# Editing a minibinder against a STAS domain-containing protein

The target is a STAS domain-containing protein. Its site spans several β-strands and the neighbouring loops and helix, and the binder is a 69-residue minibinder with two helices.

Target sequence: MTTTEVQRCGSTFLIGVSGELDAAAAPVLQQALDQVTVQERVLMIDVHGVVFMDSAGLLLLLDLHRRAECLGLRVLVVGWQPQPQRLMAQVAGMPGGGSSTGDRFALAGFRRLIEERARRESFADFGDVLPHL

Starting binder: MSEEEARKKFIKILKRHLKSYKKFKKYLKKVLKKSIANNAPEETIESLKYFLKMLERDEEFFKEELKKD

Backbone model:
């Protein structure tokens, strides 16, 4: 079960995420993002309370990150626990497939590098990493 | 919640996560060393190096935010 808590500090909007982060978290993450207004410049997603994350949960975080950037926000994901850290390291080291997931997960610069690599490697098959989105 | 209370919580969160980032960087450096020693593909090594660079940029953001107080 995934829960969120939202806070504001100056121009920073904070989303605290707790519990197991999996596909069921989509509605609660969307509800949190919907609360962002034009007043905010930075979105911080605090995953300190997430001790377990599967690939579907990782994709939700990446989608949240991407959507927030489209809204013009500077996005940071903080508070990585050991299991999510291992998942991210595995994804970052994956040939081809991990590039798209790693980019969505890490940060804008890393994403760009991964997307360039995916385009050269027949990007259409990259969907195997993200089948349930 | 008042703006002052929100700022105090935010600073506490930043300080906690700065320690977590140092630990994460240390872990990724170990993974990188192992990958090089095992002759992992150059693309894998490059991705790990790039990820470490991005973690350093996030850590710098935290330090800058803490300086504003």
């Amino acid at each position: 079960m995934t829960t969120t808590e939202v806070q504001r500090c100056g121009s920073t909007f904070l989303i605290g995420v707790s519990g197991e982060l999996d596909a069921a978290a989509a509605p609660v993450l969307q509800q949190a993002l919907d609360q962002v207004t034009v007043q905010e410049r930075v979105l911080m997603i605090d995953v300190h309370g997430v001790v377990f994350m599967d690939s579907a949960g990782l994709l939700l975080l990446l989608d949240l990150h991407r959507r927030a950037e489209c809204l013009g926000l500077r996005v940071l994901v903080v508070g990585w626990q050991p299991q999510p850290q291992r998942l991210m390291a595995q994804v970052a080291g994956m040939p081809g497939g991990g590039s798209s997931t790693g980019d969505r997960f890490a940060l804008a610069g890393f994403r760009r590098l991964i997307e360039e690599r995916a385009r050269r490697e027949s990007f259409a098959d990259f969907g195997d990493v993200l089948p349930h989105l | 919640m008042s703006e002052e209370e929100a700022r105090k919580k935010f600073i506490k969160i930043l300080k906690r996560h700065l320690k977590s980032y140092k630990k994460f960087k240390k872990y990724l450096k170990k993974v990188l060393k192992k990958s090089i020693a095992n002759n992992a593909p150059e693309e894998t090594i490059e991705s790990l190096k790039y990820f470490l660079k991005m973690l350093e940029r996030d850590e710098e953001f935290f330090k800058e935010e803490l300086k504003k107080d």

All structures and outcomes here are computed, not measured. Each mutant edits the binder and is compared with the working design, the best one so far.

## R16K

Q: Can I make R16K without losing binding?

A: Yes, predicted binding holds steady. On helix 1, arginine forms a salt bridge with target D46 and touches target H48. Lysine keeps only the H48 contact, and the binder shifts. The bridge appears dispensable, but the edit is not kept.

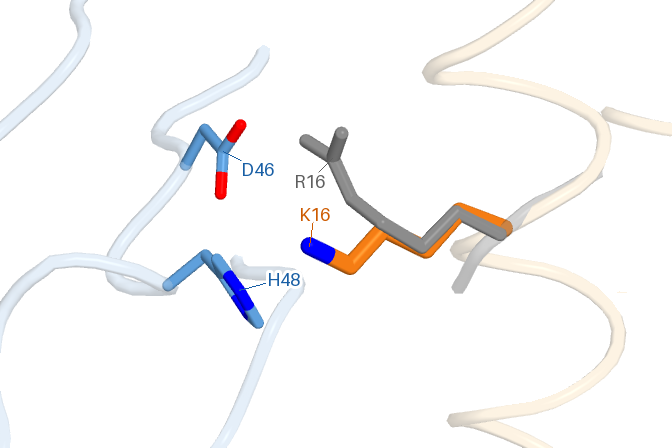
R16K beside target D46 and H48, with the old side chain gray, the new one orange and target residues blue. These views use one predicted model apiece and draw its polar contacts as dashes; only those that persist from model to model count as bonds in the text.

## L28M

Q: If L28M were made, would binding suffer?

A: No, it is expected to stay level. Leucine on helix 1 rests against target A89, while methionine finds no lasting partner, suggesting this contact matters little. L28 stays.

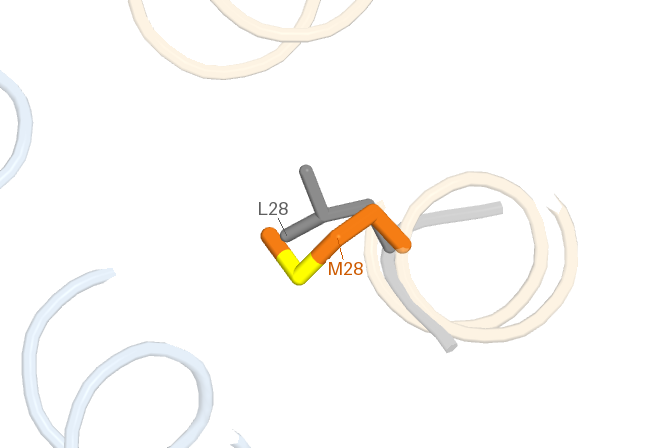
L28M, with the old binder overlaid on the new pose and no target residue near enough to draw.

## F51D

Q: True or false: F51D would outperform the working design.

A: True, it is predicted to bind better. Phenylalanine on helix 2 lies against target M88, A106 and F110. Aspartate touches target A108 instead, and the binder shifts, letting its Y50 reach target R111 and hydrogen-bond to E115. A small acid may suit this arginine-rich region better than a bulky ring. F51D is carried forward.

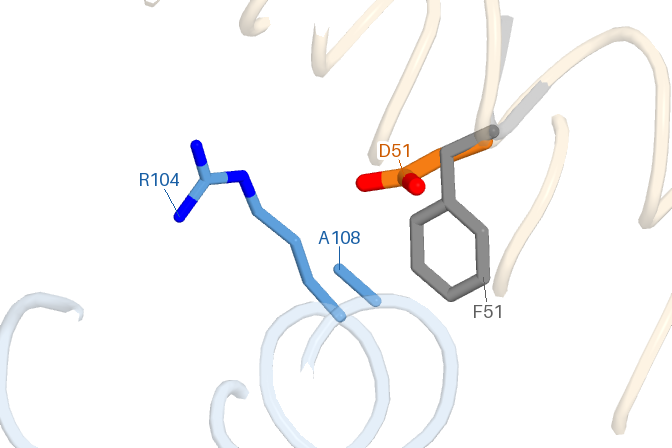
F51D near target R104 and A108, with the old binder overlaid on the new pose.

## F10H, F24Y, Y50D and E65R

Q: Do F10H, F24Y, Y50D and E65R strengthen the binder's hold?

A: No, predicted binding is far weaker, with no reliable placement. Beforehand, binder F10 covers target C9 and T12, F24 meets target L107, Y50 engages target R111 and E115, and E65 grazes target T12. A more polar residue 10 may cost nonpolar contact, but no edit is isolated. All are dropped.

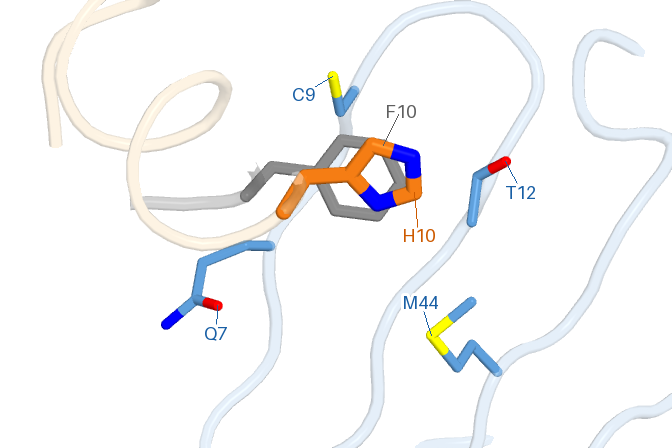
F10H among target Q7, C9, T12 and M44.

## L55Q, D58N and F61Y

Q: How do L55Q, D58N and F61Y alter the interaction?

A: The modelled interaction is diminished, and the pose becomes uncertain. In the working design's helix 2, L55 touches target L107, D58 pairs with target R74, and F61 covers target V42, M44, R74 and L76. Adding polar groups against greasy residues plausibly hurts, as might removing the charge. None is kept.

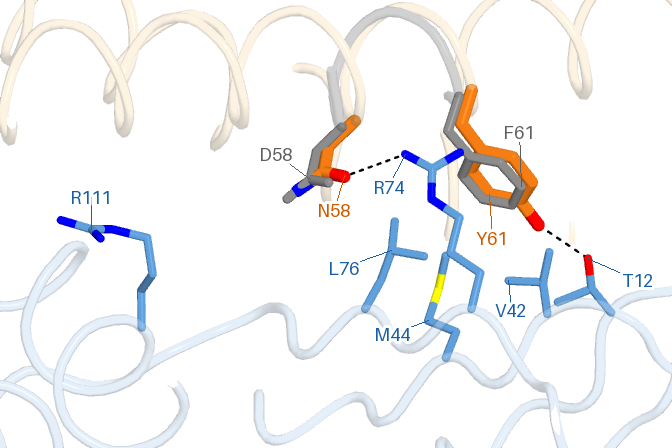
F61Y and D58N with target V42, M44, R74 and L76.

## F24V

Q: What does F24V do to affinity?

A: Predicted affinity barely moves. The helix 1 ring touches target L107, whereas the shorter valine has no consistent contact. Elsewhere, binder S47 gains a hydrogen bond to target R112. The ring seems unnecessary, but the working design stands.

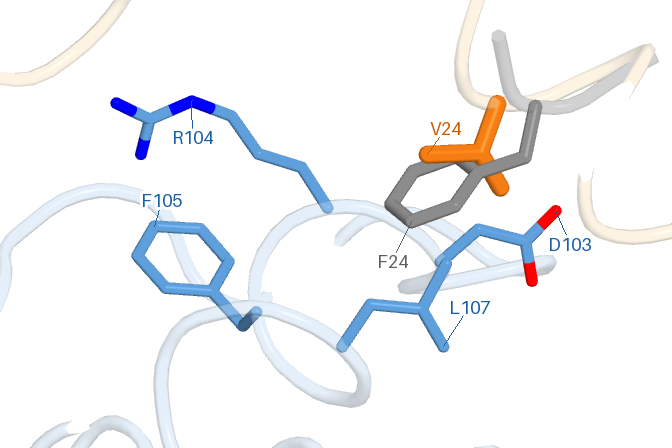
F24V near target D103, R104, F105 and L107.

## F24Y, R57I, D58L and F61L

Q: Can I make F24Y, R57I, D58L and F61L without losing binding?

A: No, binding likely drops sharply, and no trustworthy pose emerges. Before editing, binder F24 meets target L107, R57's backbone and D58's acid both engage target R74, and F61 spreads over the nonpolar strand surface. Shrinking that ring or losing the acid could contribute, though their effects cannot be separated. The set is discarded.

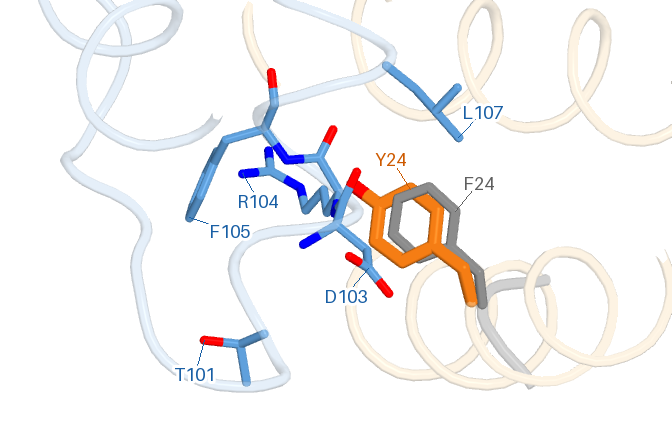
F24Y near target R104, F105 and L107, with the mutant overlaid on the earlier pose.

## F62W

Q: If F62W were made, would binding suffer?

A: Yes, it is predicted to suffer. Phenylalanine on helix 2 sits against target M44 and L76, and with tryptophan the binder cannot be placed reliably. The larger ring may not fit against these strands. F62 stays.

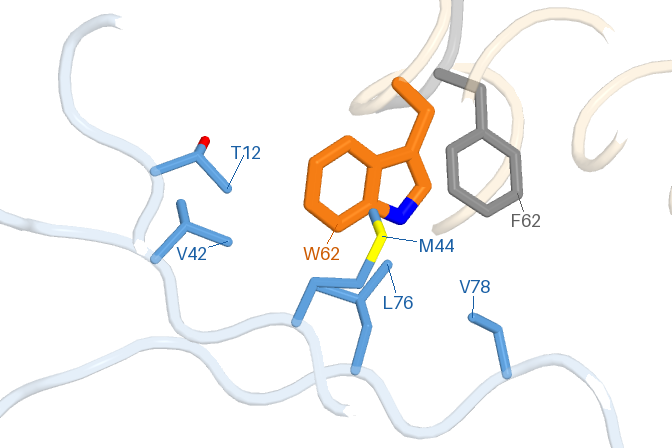
F62W near target M44, L76 and V78, with the mutant overlaid on the earlier pose.

## Y21L, F24W and L48F

Q: True or false: Y21L, F24W and L48F together would outperform the working design.

A: False, the prediction is roughly a tie. Binder residue 21 lets go of target V78, residue 24 moves from target L107 to Q85, and residue 48 from target R104 to F105. Binder D58 also loses its bridge to target R74. These exchanges may offset one another, and none is adopted.

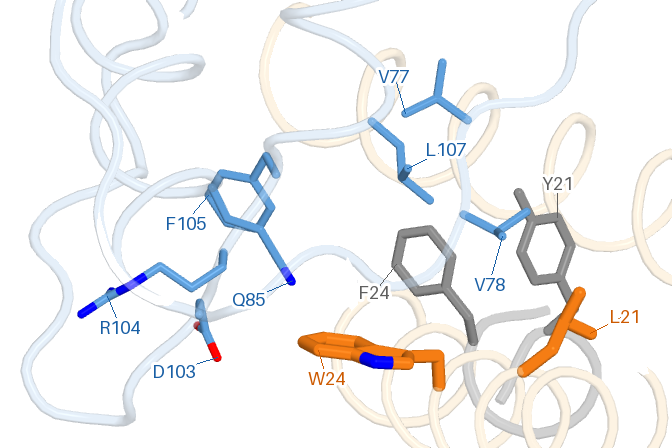
F24W and Y21L with target V78, Q85, R104 and L107.

## S47D

Q: Does S47D strengthen the binder's hold?

A: Yes, computed binding is stronger. Serine on helix 2 has no stable partner, while aspartate forms a salt bridge with target R112 and touches target M94 and A108. Binder T44 and L48 also settle against target F105. The new charge pair probably helps outweigh binder Y50's lost hydrogen bond to target E115. S47D is carried forward.

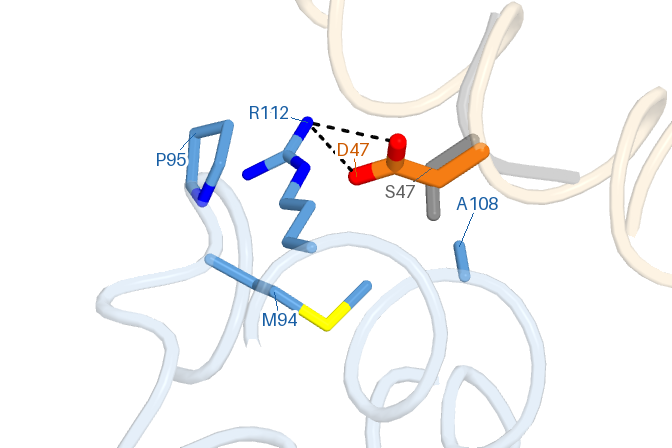
S47D with target M94, A108 and R112, the old binder overlaid on the new pose.

## D47E

Q: How does D47E alter the interaction?

A: The predicted interaction is diminished. Glutamate keeps the bridge to target R112 but loses target M94 and A108, and binder T44 leaves target F105. With these neighbours, the extra methylene may prevent a close fit despite the matching charge. D47 stays.

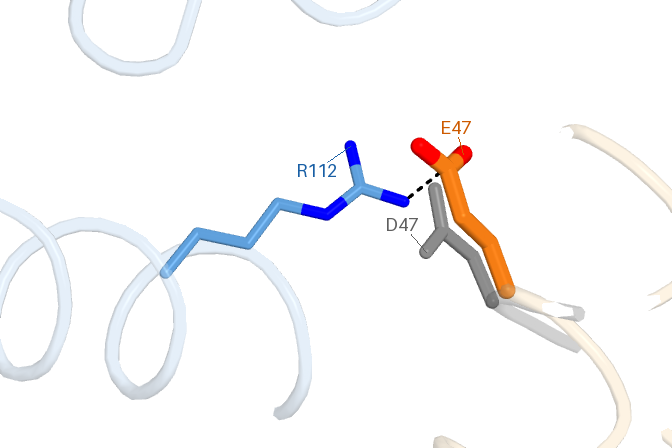
D47E beside target R112, with the old binder overlaid on the new pose.

## K9R, F10D, Y50F and D51E

Q: What do K9R, F10D, Y50F and D51E do to affinity?

A: They greatly reduce predicted affinity and leave the pose unresolved. Beforehand, binder K9 pairs with target E5, F10 covers target C9 and T12, Y50 hydrogen-bonds to target R111, and D51 to the backbone of target A108. Replacing a packed ring with an acid is one plausible cause, and disturbing those hydrogen bonds is another. All are dropped.

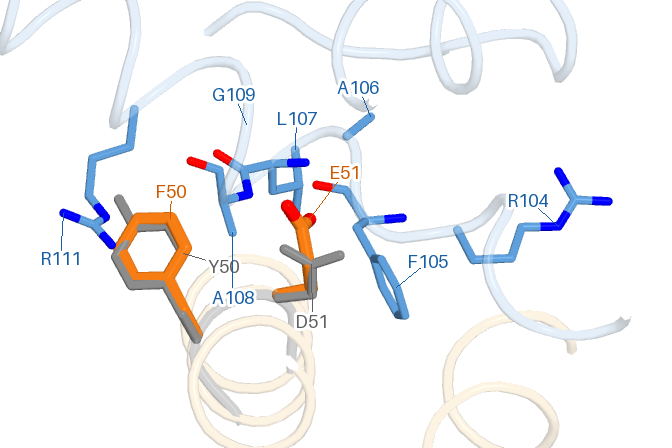
D51E and Y50F near target L107, A108 and R111, with the mutant overlaid on the earlier pose.

## D47I, L48E, D51L and F61Q

Q: Can I make D47I, L48E, D51L and F61Q without losing binding?

A: No, binding is expected to fall steeply, with no dependable pose. On helix 2, the acids that engage target R112 and the A108 backbone become greasy. Meanwhile, binder L48, against target F105, and F61, against target V42 and L76, become polar. Each swap looks mismatched, though none is tested alone. None is kept.

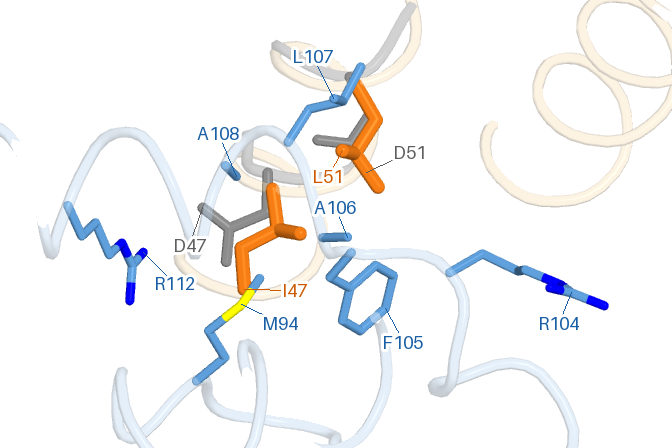
D47I and D51L near target F105, A108 and R112, with the mutant overlaid on the earlier pose.

## H17Y, K23E, F24D and D51F

Q: If H17Y, K23E, F24D and D51F were made, would binding suffer?

A: Yes, severely, according to the prediction. Binder Y17 keeps histidine's hydrogen bond to target D46. Near target R104, the previously unpartnered residue 23 makes glancing contact and D24 forms a salt bridge. Binder F51, however, lacks aspartate's hydrogen bond to the target A108 backbone. The new bridge does not rescue the set, which is discarded.

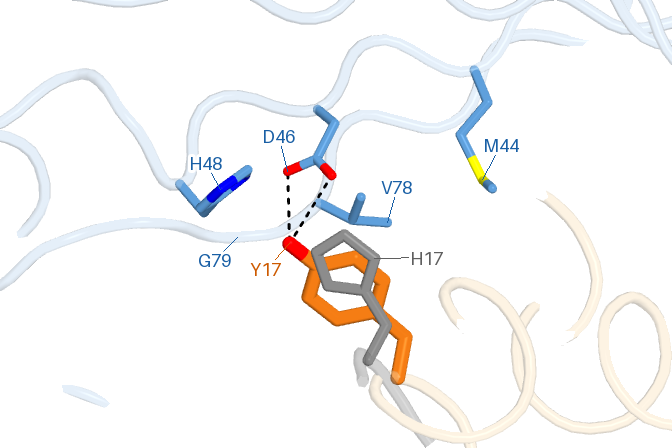
H17Y among target M44, D46, H48, V78 and G79.

## H17Y

Q: True or false: H17Y alone would outperform the working design.

A: False, it is predicted to bind far worse. On helix 1, tyrosine retains the contacts with target D46 and V78 and adds G79, so its own contacts do not explain the drop. Binder L14 loses target M44 and binder R16 loses its bridge to target D46, hinting that the larger ring unsettles the helix. This edit could account for much of the previous mutant's decline. H17 stays.

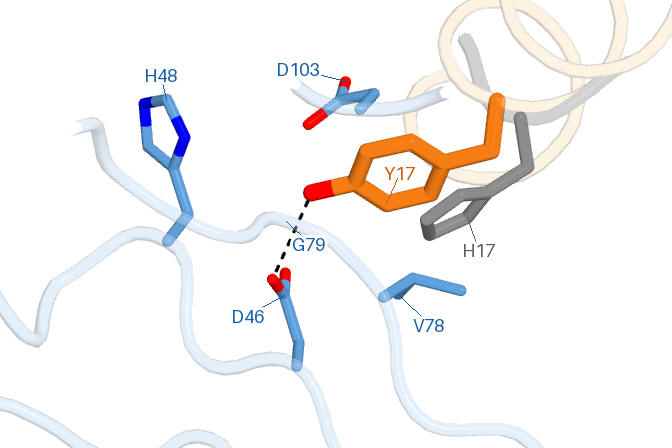
H17Y near target D46, V78 and G79, with the old binder overlaid on the new pose.

## Y21H, F24E, Y50K and D58H

Q: Do Y21H, F24E, Y50K and D58H strengthen the binder's hold?

A: Yes, modelled binding improves. Binder H21 and H58 preserve contacts with target V78 and L76, respectively, and residue 24 goes from grazing target Q85 and R104 to touching F105. Binder K50 gives up tyrosine's hydrogen bond and lies against target R111 despite their like charges. Binder D51 gains a salt bridge to that arginine, which may compensate. Credit belongs to the set, and all four are carried forward.

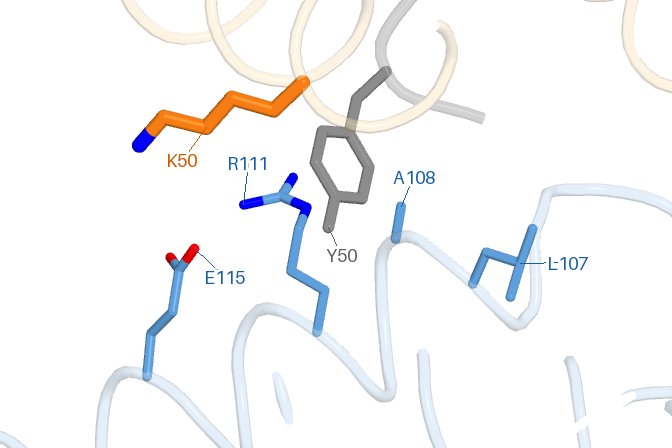
Y50K with target L107, A108, R111 and E115.

## F10W, R16F and D47E

Q: How do F10W, R16F and D47E alter the interaction?

A: The computed interaction is enhanced. Binder W10 extends phenylalanine's coverage of target C9 and T12 to L14 and M44, plausibly burying more nonpolar surface. Binder F16 keeps target H48 but gives up the D46 bridge. Binder E47 retains bridges to target R111 and R112 and rests against the latter. D47E lowered predicted binding earlier, so it may either suit its new neighbours or be offset by the other edits. All three are carried forward.

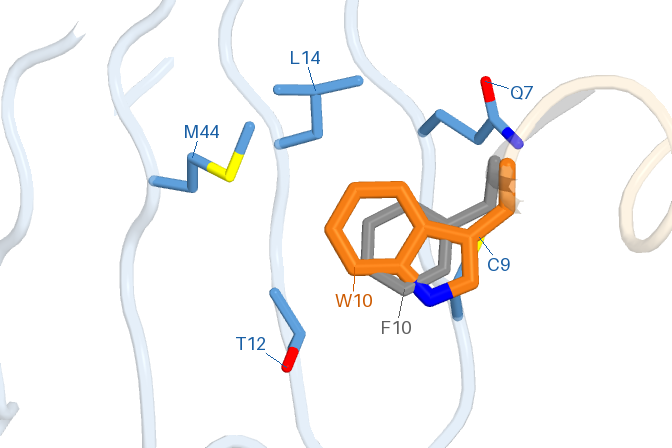
F10W against target C9, T12, L14 and M44.

## A6V, K9R and R57L

Q: What do A6V, K9R and R57L do to affinity?

A: They leave predicted affinity about the same. Binder residues 6 and 57 keep their backbone hydrogen bonds to target Q7 and R74, with valine adding contact to Q7. Arginine, like lysine, pairs with target E5. Backbone bonds and conserved charge probably explain the tolerance. None is adopted.

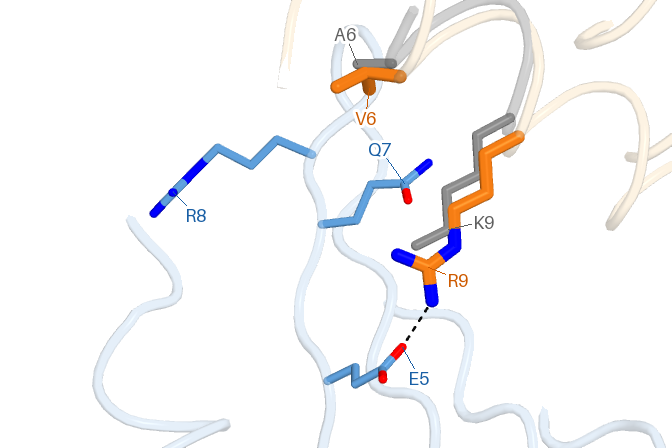
K9R and A6V with target E5, Q7 and R8.

## What this target wants from a binder

The best design is the one completed by F10W, R16F and D47E. It also carries Y21H, F24E, Y50K, D51 and H58, and is predicted to bind far better than the start.

Final binder: MSEEEARKKWIKILKFHLKSHKKEKKYLKKVLKKSIANNAPEETIEELKKDLKMLERHEEFFKEELKKD

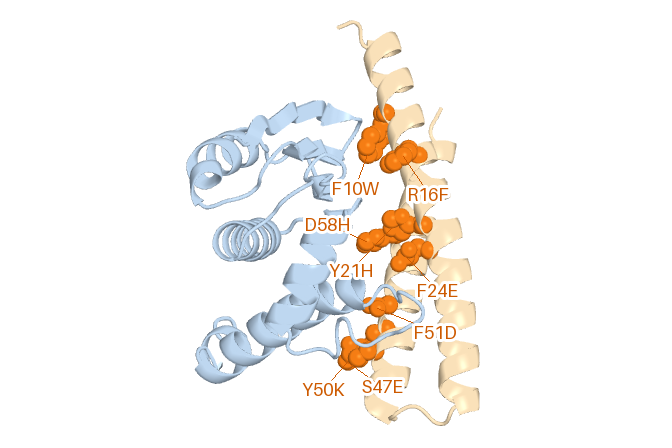
The final complex, with the target pale blue, the binder pale orange and side chains that differ from the start as orange spheres.

On the target's strands, the predictions favor aromatic coverage: binder W10 over target C9, T12, L14 and M44, binder F61 over target T12, V42 and L76, and binder F62 on target M44. Mutants with polar replacements at 10 or 61 fare poorly, although all carry other edits. Size matters too, so keep phenylalanine rather than tryptophan at 62, and histidine rather than tyrosine at 17, beside target D46.

Near the target's arginines, the predictions favor acids. Binder D51 engages target R111 and the A108 backbone, while an acid at 47 pairs with target R112, its best length possibly depending on its neighbours. Both positions have support from single edits. Binder E24 pairs with target R104 and K50 with target E115, but these arrive only in a group.

Binder positions 6, 9, 16, 28 and 57 appear tolerant of the changes tried. Avoid greasy replacements for the acids at 47 and 51, and do not assume that a larger ring or one more contact means stronger predicted binding.